Q: The target is terminase, with this sequence: MSQPSSPDYTPREYFRSYHARDKRWACIVAHRRAGKTVATVFDLLTCALGTKKANARYAYIAPYYSQAKAVAWDYLKRFSAPVAAKVIESELSVELFNGSRVRLFGADNPDALRGIYLDGVVLDEYGDQRPTVWGEIIRPLLTDRKGWATFIGTP

The starting design is a 69-residue minibinder: NRLKAADLLVVLFFQFFFGDSDDSDDKKRFIKVFRDFIENGEDEKEFTLNGKRVRLEDTDDQLKIKVIN

Predicted starting complex, target first:
């Protein structure tokens, strides 16, 4: 589990991403200026593009699929445009030149997550997600790849 | 290809922090700095670009660009 990302939070850690083994200070500054959702998309894209793992898979998970689509999909498409090989609208998924994929999900449809693997995941507004979705569905998807998770929430 | 990934990470970095200014000498300089960093086998490097402290990392699993303040 390499990295990192992390944010809505502290100078060093607005975020609960100390599950990642890296510091997020640079990302935190950028995220504040660009807003939480944009900063999260940037973190996912830079992780996906910079990974040395083959066929890496990353997810952003909001409490609801409609919310993920409404708040994050346009940003993912916009920021990935210079590095995207494919955009799959029906799956809210972008495949990058290196084979990595970043895909948006809602915790309200956890069956969509079954059977995939993840190298990294961001759980946005985690306090509004059922903990069993994380513990029973998402966490096991990270096991084989030793993937990382970043939890984003408000007090 | 690690050099291509490094180039594209710089592209993403500039797009996120500086918008679509793609004719910047700073962008070309950063691309060369990152390529040299990789080719020299360095694990980490910090420098200043446009008033921002930037950190490059090359770990077993990941190439990274971070902004540090």
């Amino acid at each position: 589990m390499s990295q990192p990302s992390s944010p809505d939070y502290t100078p060093r850690e607005y975020f609960r991403s100390y599950h990642a083994r890296d510091k997020r200070w640079a990302c935190i500054v950028a995220h504040r200026r660009a807003g939480k959702t944009v900063a999260t998309v940037f973190d996912l894209l830079t992780c996906a593009l910079g990974t040395k793992k083959a066929n890496a898979r990353y997810a952003y998970i909001a409490p609801y699929y409609s919310q993920a689509k409404a708040v994050a999909w346009d940003y993912l498409k916009r920021f990935s445009a210079p590095v995207a090989a494919k955009v799959i609208e029906s799956e809210l998924s972008v495949e990058l030149f290196n084979g990595s994929r970043v895909r948006l999900f809602g915790a309200d449809n956890p069956d969509a997550l079954r059977g995939i693997y993840l190298d990294g995941v961001v759980l946005d507004e985690y306090g509004d997600q059922r903990p069993t979705v994380w513990g029973e569905i998402i966490r096991p998807l990270l096991t084989d790849r030793k993937g990382w998770a970043t939890f984003i929430g408000t007090p | 290809n690690r050099l291509k990934a490094a180039d594209l990470l710089v592209v993403l970095f500039f797009q996120f922090f500086f918008g679509d200014s793609d004719d910047s000498d700073d962008k070309k300089r950063f691309i060369k700095v990152f390529r040299d960093f990789i080719e020299n086998g360095e694990d980490e490097k910090e420098f200043t670009l446009n008033g921002k402290r930037v950190r490059l990392e090359d770990t077993d699993d990941q190439l990274k660009i971070k902004v540090i303040n």

A: All structures and binding effects here are model predictions, so experiments might show something different.

Q: In the first trial, is the binder replacement K4R an upgrade over the starting design?

A: No, it is predicted to be a sideways move. Lysine and arginine, both long and positively charged, each rest against target F97 from the first helix. Binder L8 loses its contact with that ring. The starting design remains the incumbent.

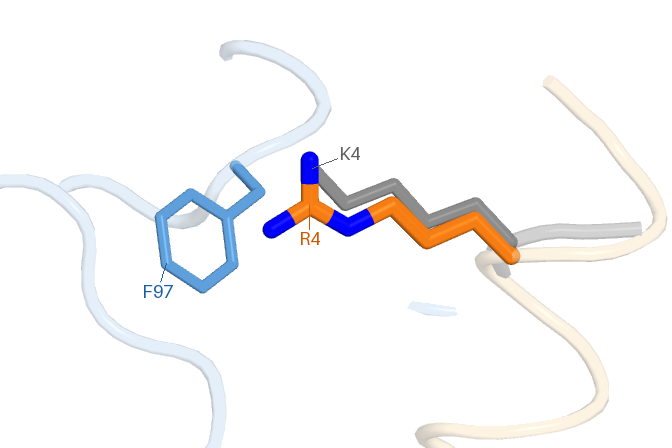
K4R beside target F97, with the old side chain gray, the new one orange and the target blue. The close-ups each come from a single predicted structure, whose polar contacts are dashed; the description keeps to bonds found in a majority of the models.

Q: Gain, loss or no change from R2Y, F16M, F17I and D58I together?

A: A large predicted loss, with no reliable placement on the target. In the incumbent, binder F16 sits against target V38, A39, F42 and F79, binder F17 also meets F42, and binder D58 forms a salt bridge with target K52. Removing both rings may hurt, but no replacement is isolated.

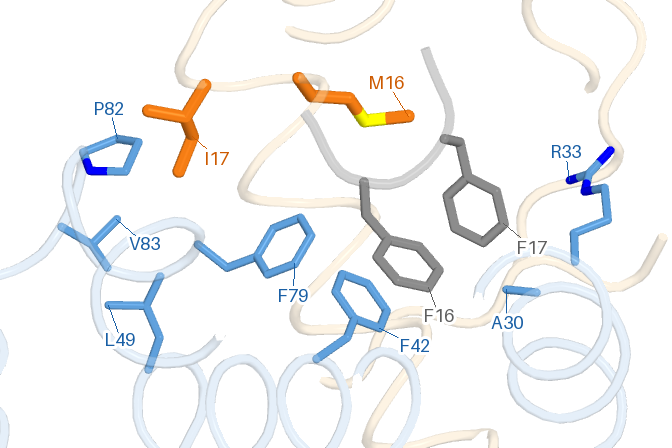
F16M and F17I laid onto the earlier pose, with target F42, L49 and F79.

Q: How should L8Q affect complex formation?

A: It is predicted to be strongly disfavoured. L8, on the binder's first helix, lies against target L49, V83 and F97. Glutamine keeps the first two contacts but loses F97, and the binder shifts. A polar amide probably suits this greasy patch poorly.

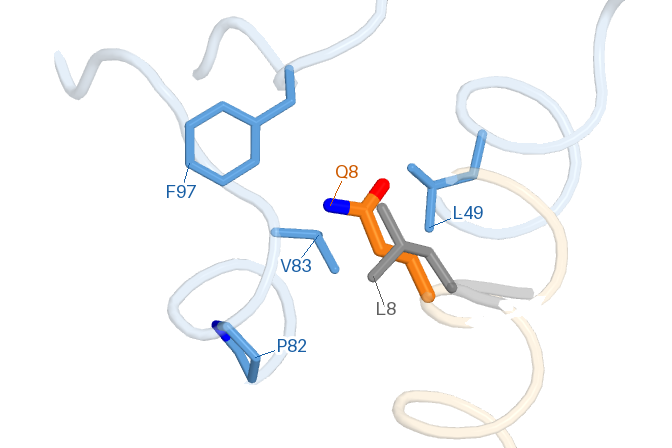
L8Q among target L49, P82, V83 and F97.

Q: Is F13Q an upgrade over the incumbent?

A: No, it is a steep predicted downgrade, leaving no dependable pose. Binder F13 only grazes target F42, so its contacts do not explain an effect this large.

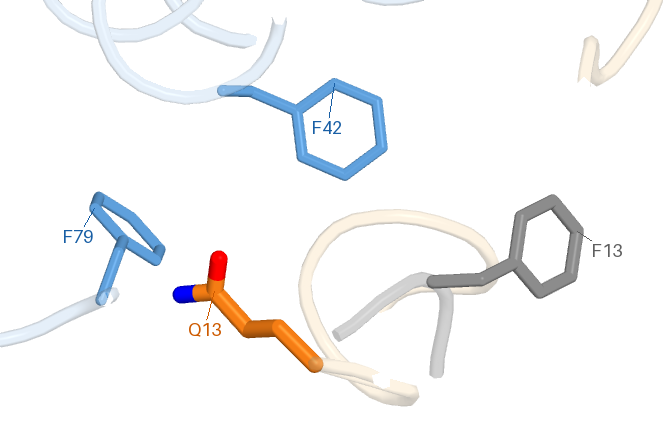
F13Q laid onto the earlier pose, with target F42 and F79.

Q: Gain, loss or no change from F17K, D61R, Q62E and L63I?

A: A heavy computed loss, and the binder's position becomes uncertain. Besides removing a ring from target F42, this alters a stretch that hydrogen-bonds to the target's backbone: binder D61 to K52, binder Q62 to T46 and C47, and binder L63 to G50. Glutamate lacks glutamine's side-chain hydrogen-bond donor, which may contribute.

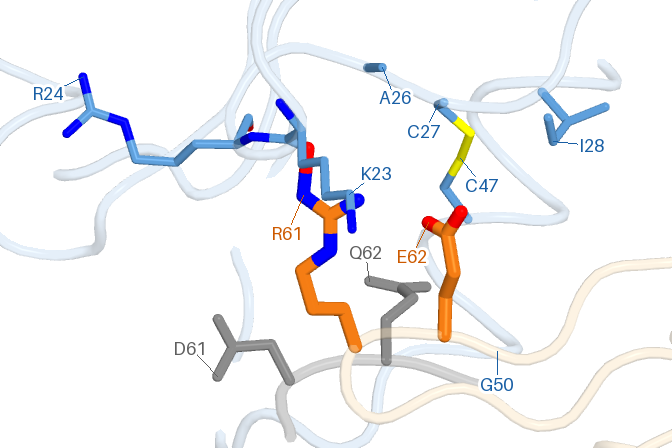
Q62E and D61R, with target residues including K23, R24, C47 and G50.

Q: What does L12Y do to complex formation?

A: It is predicted to disfavour it strongly. Binder L12 nestles against target L45 and L49, whereas the tyrosine variant finds no convincing pose. The larger, hydroxyl-tipped ring may not fit against that target helix.

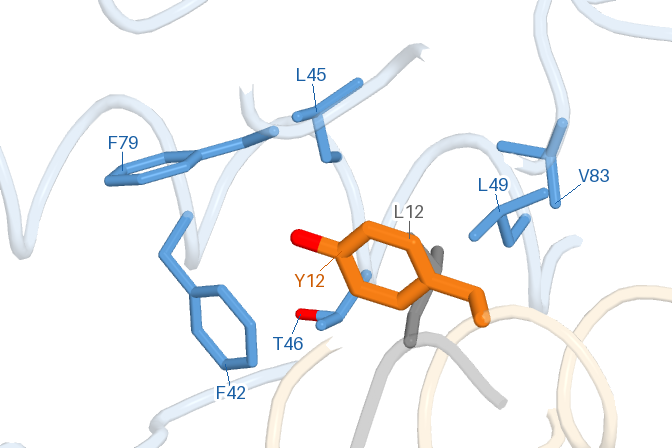
L12Y with target F42, L45, T46 and L49.

Q: Do V11A, F17N, K66R and V67L make an upgrade?

A: No, a predicted downgrade. The binder moves, A11 loses valine's contact with target P82, and N17 only brushes target P11 where phenylalanine met target F42. Binder positions 66 and 67 have no steady contact before or after, so lost hydrophobic packing seems the likelier cause.

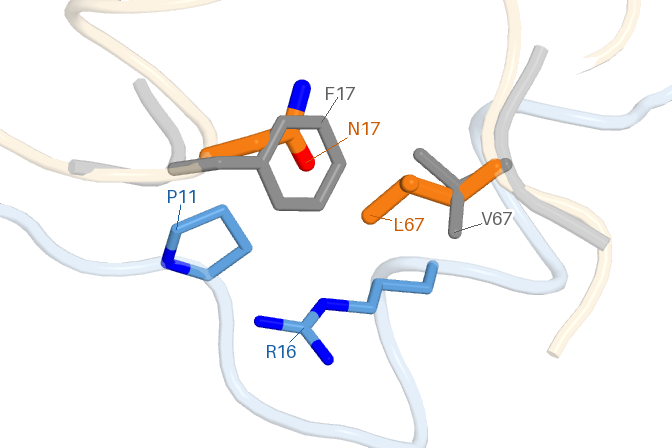
F17N and V67L with target P11 and R16, the old binder laid onto the new pose.

Q: Gain, loss or no change from L9T, V11L, D58Y and I68W?

A: A large predicted loss, without a trustworthy pose. Binder L9 lies against target T46 and L49, and threonine is shorter, more polar and less suited to a helix. Binder V11's fit with target P82 and binder D58's salt bridge are also at stake, so the cause is unresolved.

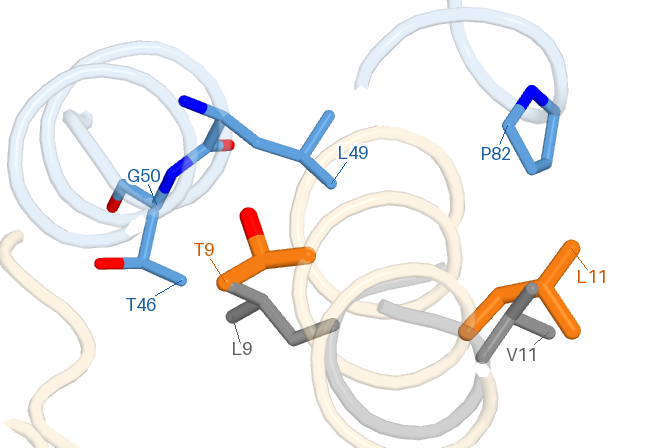
L9T and V11L laid onto the earlier pose, with target T46, L49, G50 and P82.

Q: How should K4R, A5V, F13L and I38V affect complex formation?

A: It is predicted to be favoured, and this becomes the incumbent. Binder A5 hardly reaches target L49, while valine packs against it. Binder R4 stays on target F97, binder L13 skims target F42, and binder V38 has no steady contact. As the pose shifts, binder F16 gains target V41 and L45, and binder Q15 moves its hydrogen bond from the backbone of target R78 to that of F79. Fuller hydrophobic packing may explain the result, though no single replacement can be credited.

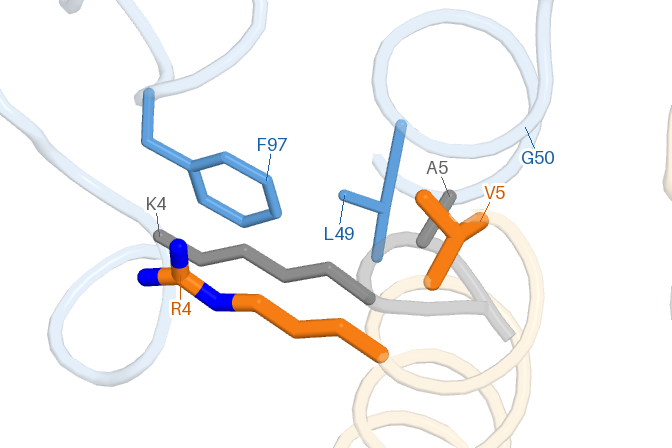
A5V and K4R with target L49, G50 and F97.

Q: Is Q15G an upgrade over this incumbent?

A: No, it is a modelled downgrade. Glycine gives up the hydrogen bond to target F79 and the packing against F79 and P82. The binder shifts, and its F16 loses target V41 and L45.

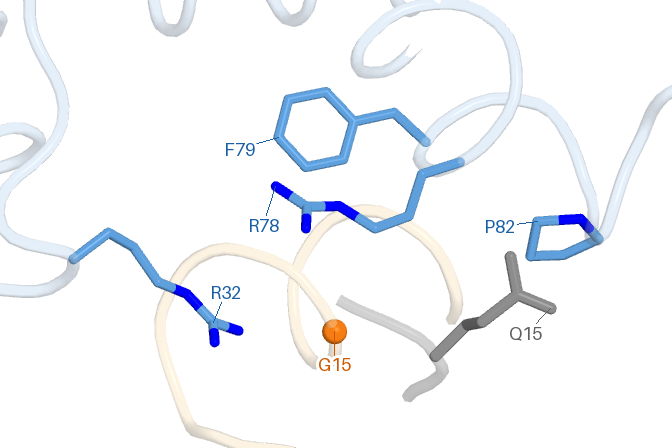
Q15G with target R78, F79 and P82.

Q: Gain, loss or no change from Q15I, F16I, D60A and K64Y?

A: A large expected loss, with no clear docking position. Isoleucine can supply neither binder Q15's side-chain hydrogen bond nor binder F16's broad ring against target V38, F42 and their neighbours. Binder D60 and K64 touch the target only lightly, making the helix replacements likelier, though unproven, causes.

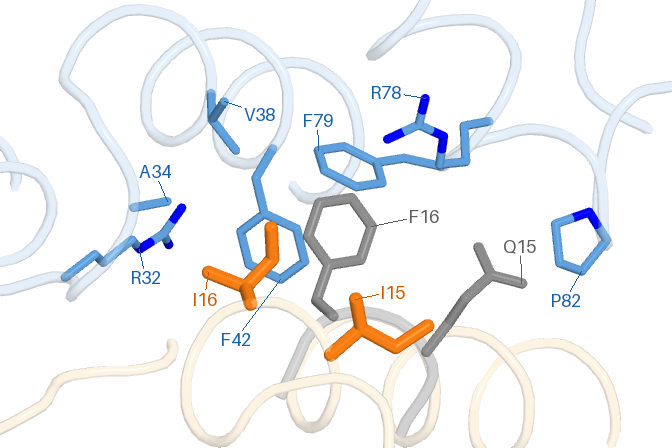
F16I and Q15I with target V38, F42, F79 and P82.

Q: What do R4E, F16Y, V33T and D61E do to complex formation?

A: They are predicted to disfavour it strongly, and no reliable pose emerges. The set reverses a charge beside target F97, adds a hydroxyl near target V38 and F42, and lengthens a loop residue whose backbone bonds to target K52. Their effects cannot be separated.

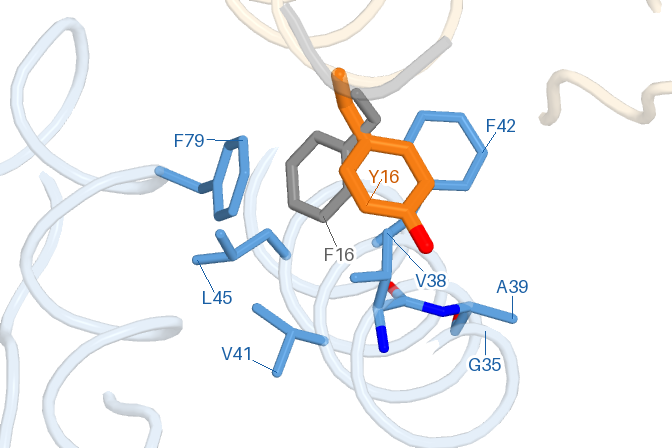
F16Y laid onto the earlier pose, with target V38, V41, F42, L45 and F79.

Q: Is Q62R an upgrade?

A: No, a severe predicted downgrade. Q62, on the binder's third strand, hydrogen-bonds to the backbone of target C47 and G50. Arginine merely leans on target C47 and T51, and in the shifted pose binder Q15 loses its hydrogen bond and binder F16 some packing. Glutamine's amide probably helps hold the binder in register.

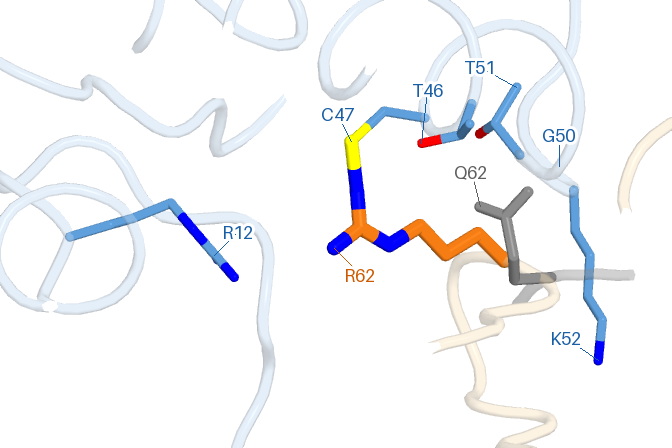
Q62R with target C47, G50 and T51.

Q: Gain, loss or no change from L8G?

A: A predicted gain, making this the incumbent. Leucine rests on target V83 and F97, while glycine scarcely meets target L49 and V83, and binder F16 loses target L45. These contacts do not explain the gain. Perhaps removing the side chain lets the helix resettle without burying a polar group, as glutamine might.

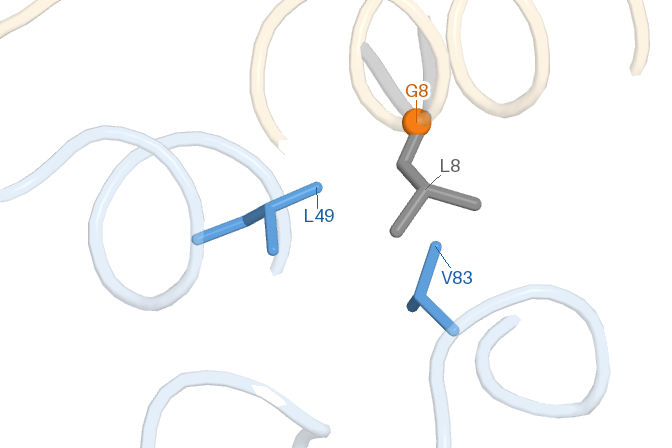
L8G with target L49 and V83, the old binder laid onto the new pose.

Q: How should F17M affect complex formation?

A: It is predicted to leave it about the same, so the incumbent stays. Binder F17 now contacts target Y9, H31 and F42, whereas methionine has no steady partner. The binder shifts and its L12 and L13 pick up target F42, which may compensate.

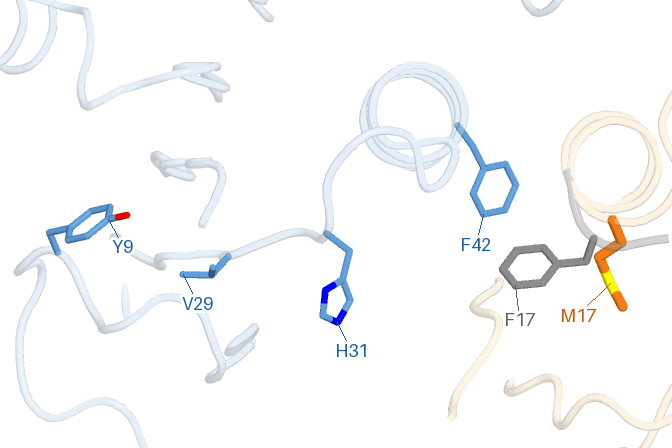
F17M with target Y9, H31 and F42.

Q: Do L12E, G19S, E44D and N50Q make an upgrade?

A: No, a sharp computed downgrade, with no credible pose. Only binder L12 among these has steady contacts, with target L45 and T46. Burying a charge there is the likeliest problem, though the other replacements could contribute.

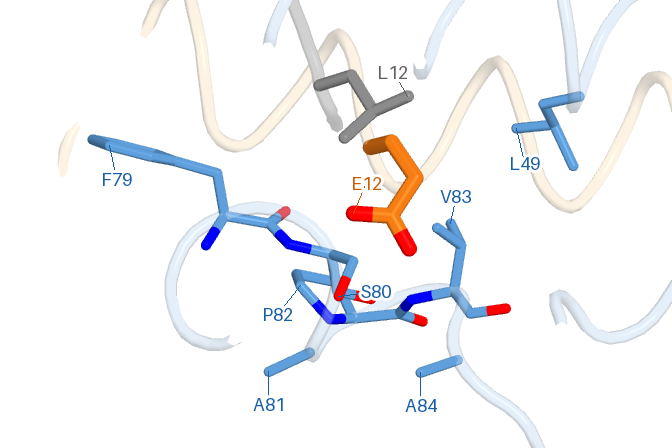
L12E laid onto the earlier pose, with target L49, F79, P82 and V83.

Q: Gain, loss or no change from F16Y, F17Y, F47I and V67F?

A: A predicted gain, and all four enter the incumbent. In a shifted pose, binder Y16 keeps target V38 and F42, trades V41 and F79 for A39 and H19, and hydrogen-bonds to that histidine. Binder Y17 retains target F42, binder F67 grazes target R16, and binder I47 has no steady contact. Tyrosine may suit a hydrophobic patch with a polar rim, but F16Y also appears in an earlier losing set and is never tested alone.

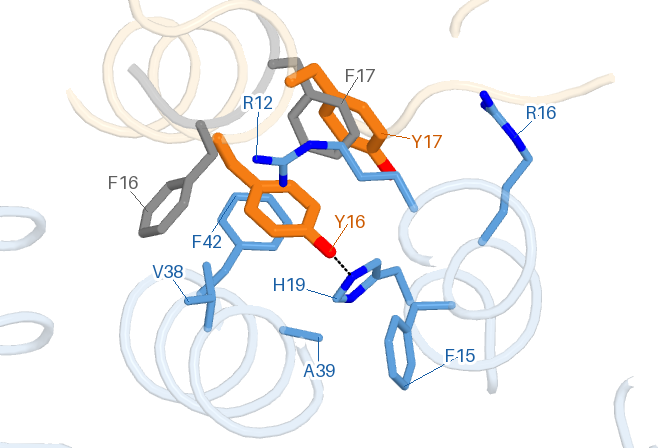
F16Y and F17Y with target H19, V38, A39 and F42.

Q: What does D58N do to complex formation?

A: It is predicted to leave it essentially unaffected, and the incumbent stays. The salt bridge to target K52 becomes a hydrogen bond, and binder R2 no longer sits near that lysine's like charge. A neutral polar partner appears sufficient.

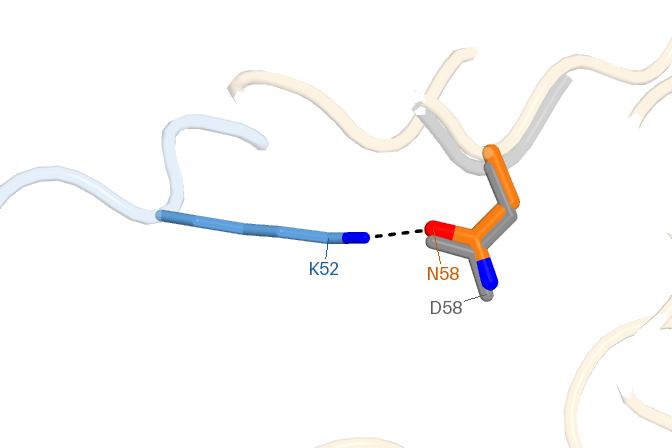
D58N beside target K52.

Q: Which design is best overall?

A: The one carrying K4R, A5V, L8G, F13L, F16Y, F17Y, I38V, F47I and V67F. It is predicted to bind far better than the start, with a confidently modelled interface.

Its sequence is: NRLRVADGLVVLLFQYYFGDSDDSDDKKRFIKVFRDFVENGEDEKEITLNGKRVRLEDTDDQLKIKFIN

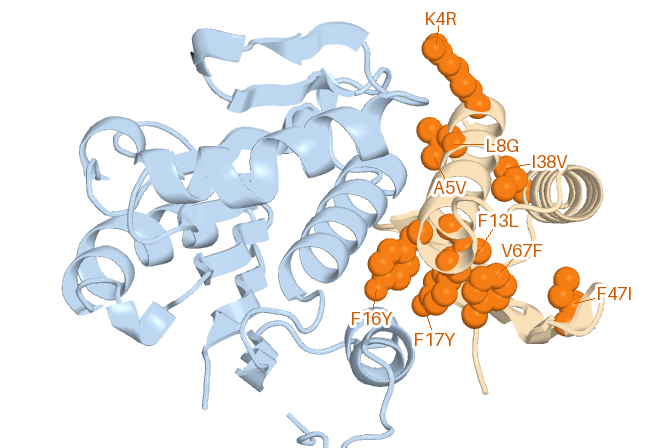
The final complex, with the target pale blue, the binder pale orange and side chains that differ from the start as orange spheres.

Q: What does this target want from a binder?

A: The predictions favour a hydrophobic helix face, with binder V5, L9 and L12 gathered around target L49, and binder V11 on target P82. Binder position 8 does better as glycine than as leucine. Further along, binder Q15 bonds to the backbone of target F79, and aromatic rings at binder positions 16 and 17 cover target F42, with Y16 also bonding to target H19. Methionine is tolerated at 17.

They also favour hydrogen bonds to the target's backbone from T46 to K52, involving binder Q62 and the backbones of binder D61 and L63. Either aspartate or asparagine at binder position 58 can partner target K52.

The clearest things to avoid in the binder are glutamine at 8 or 13, tyrosine at 12, glycine at 15 and arginine at 62, each predicted to weaken binding on its own. Charges at 12 or 17 also look risky, though that evidence comes only from combined replacements.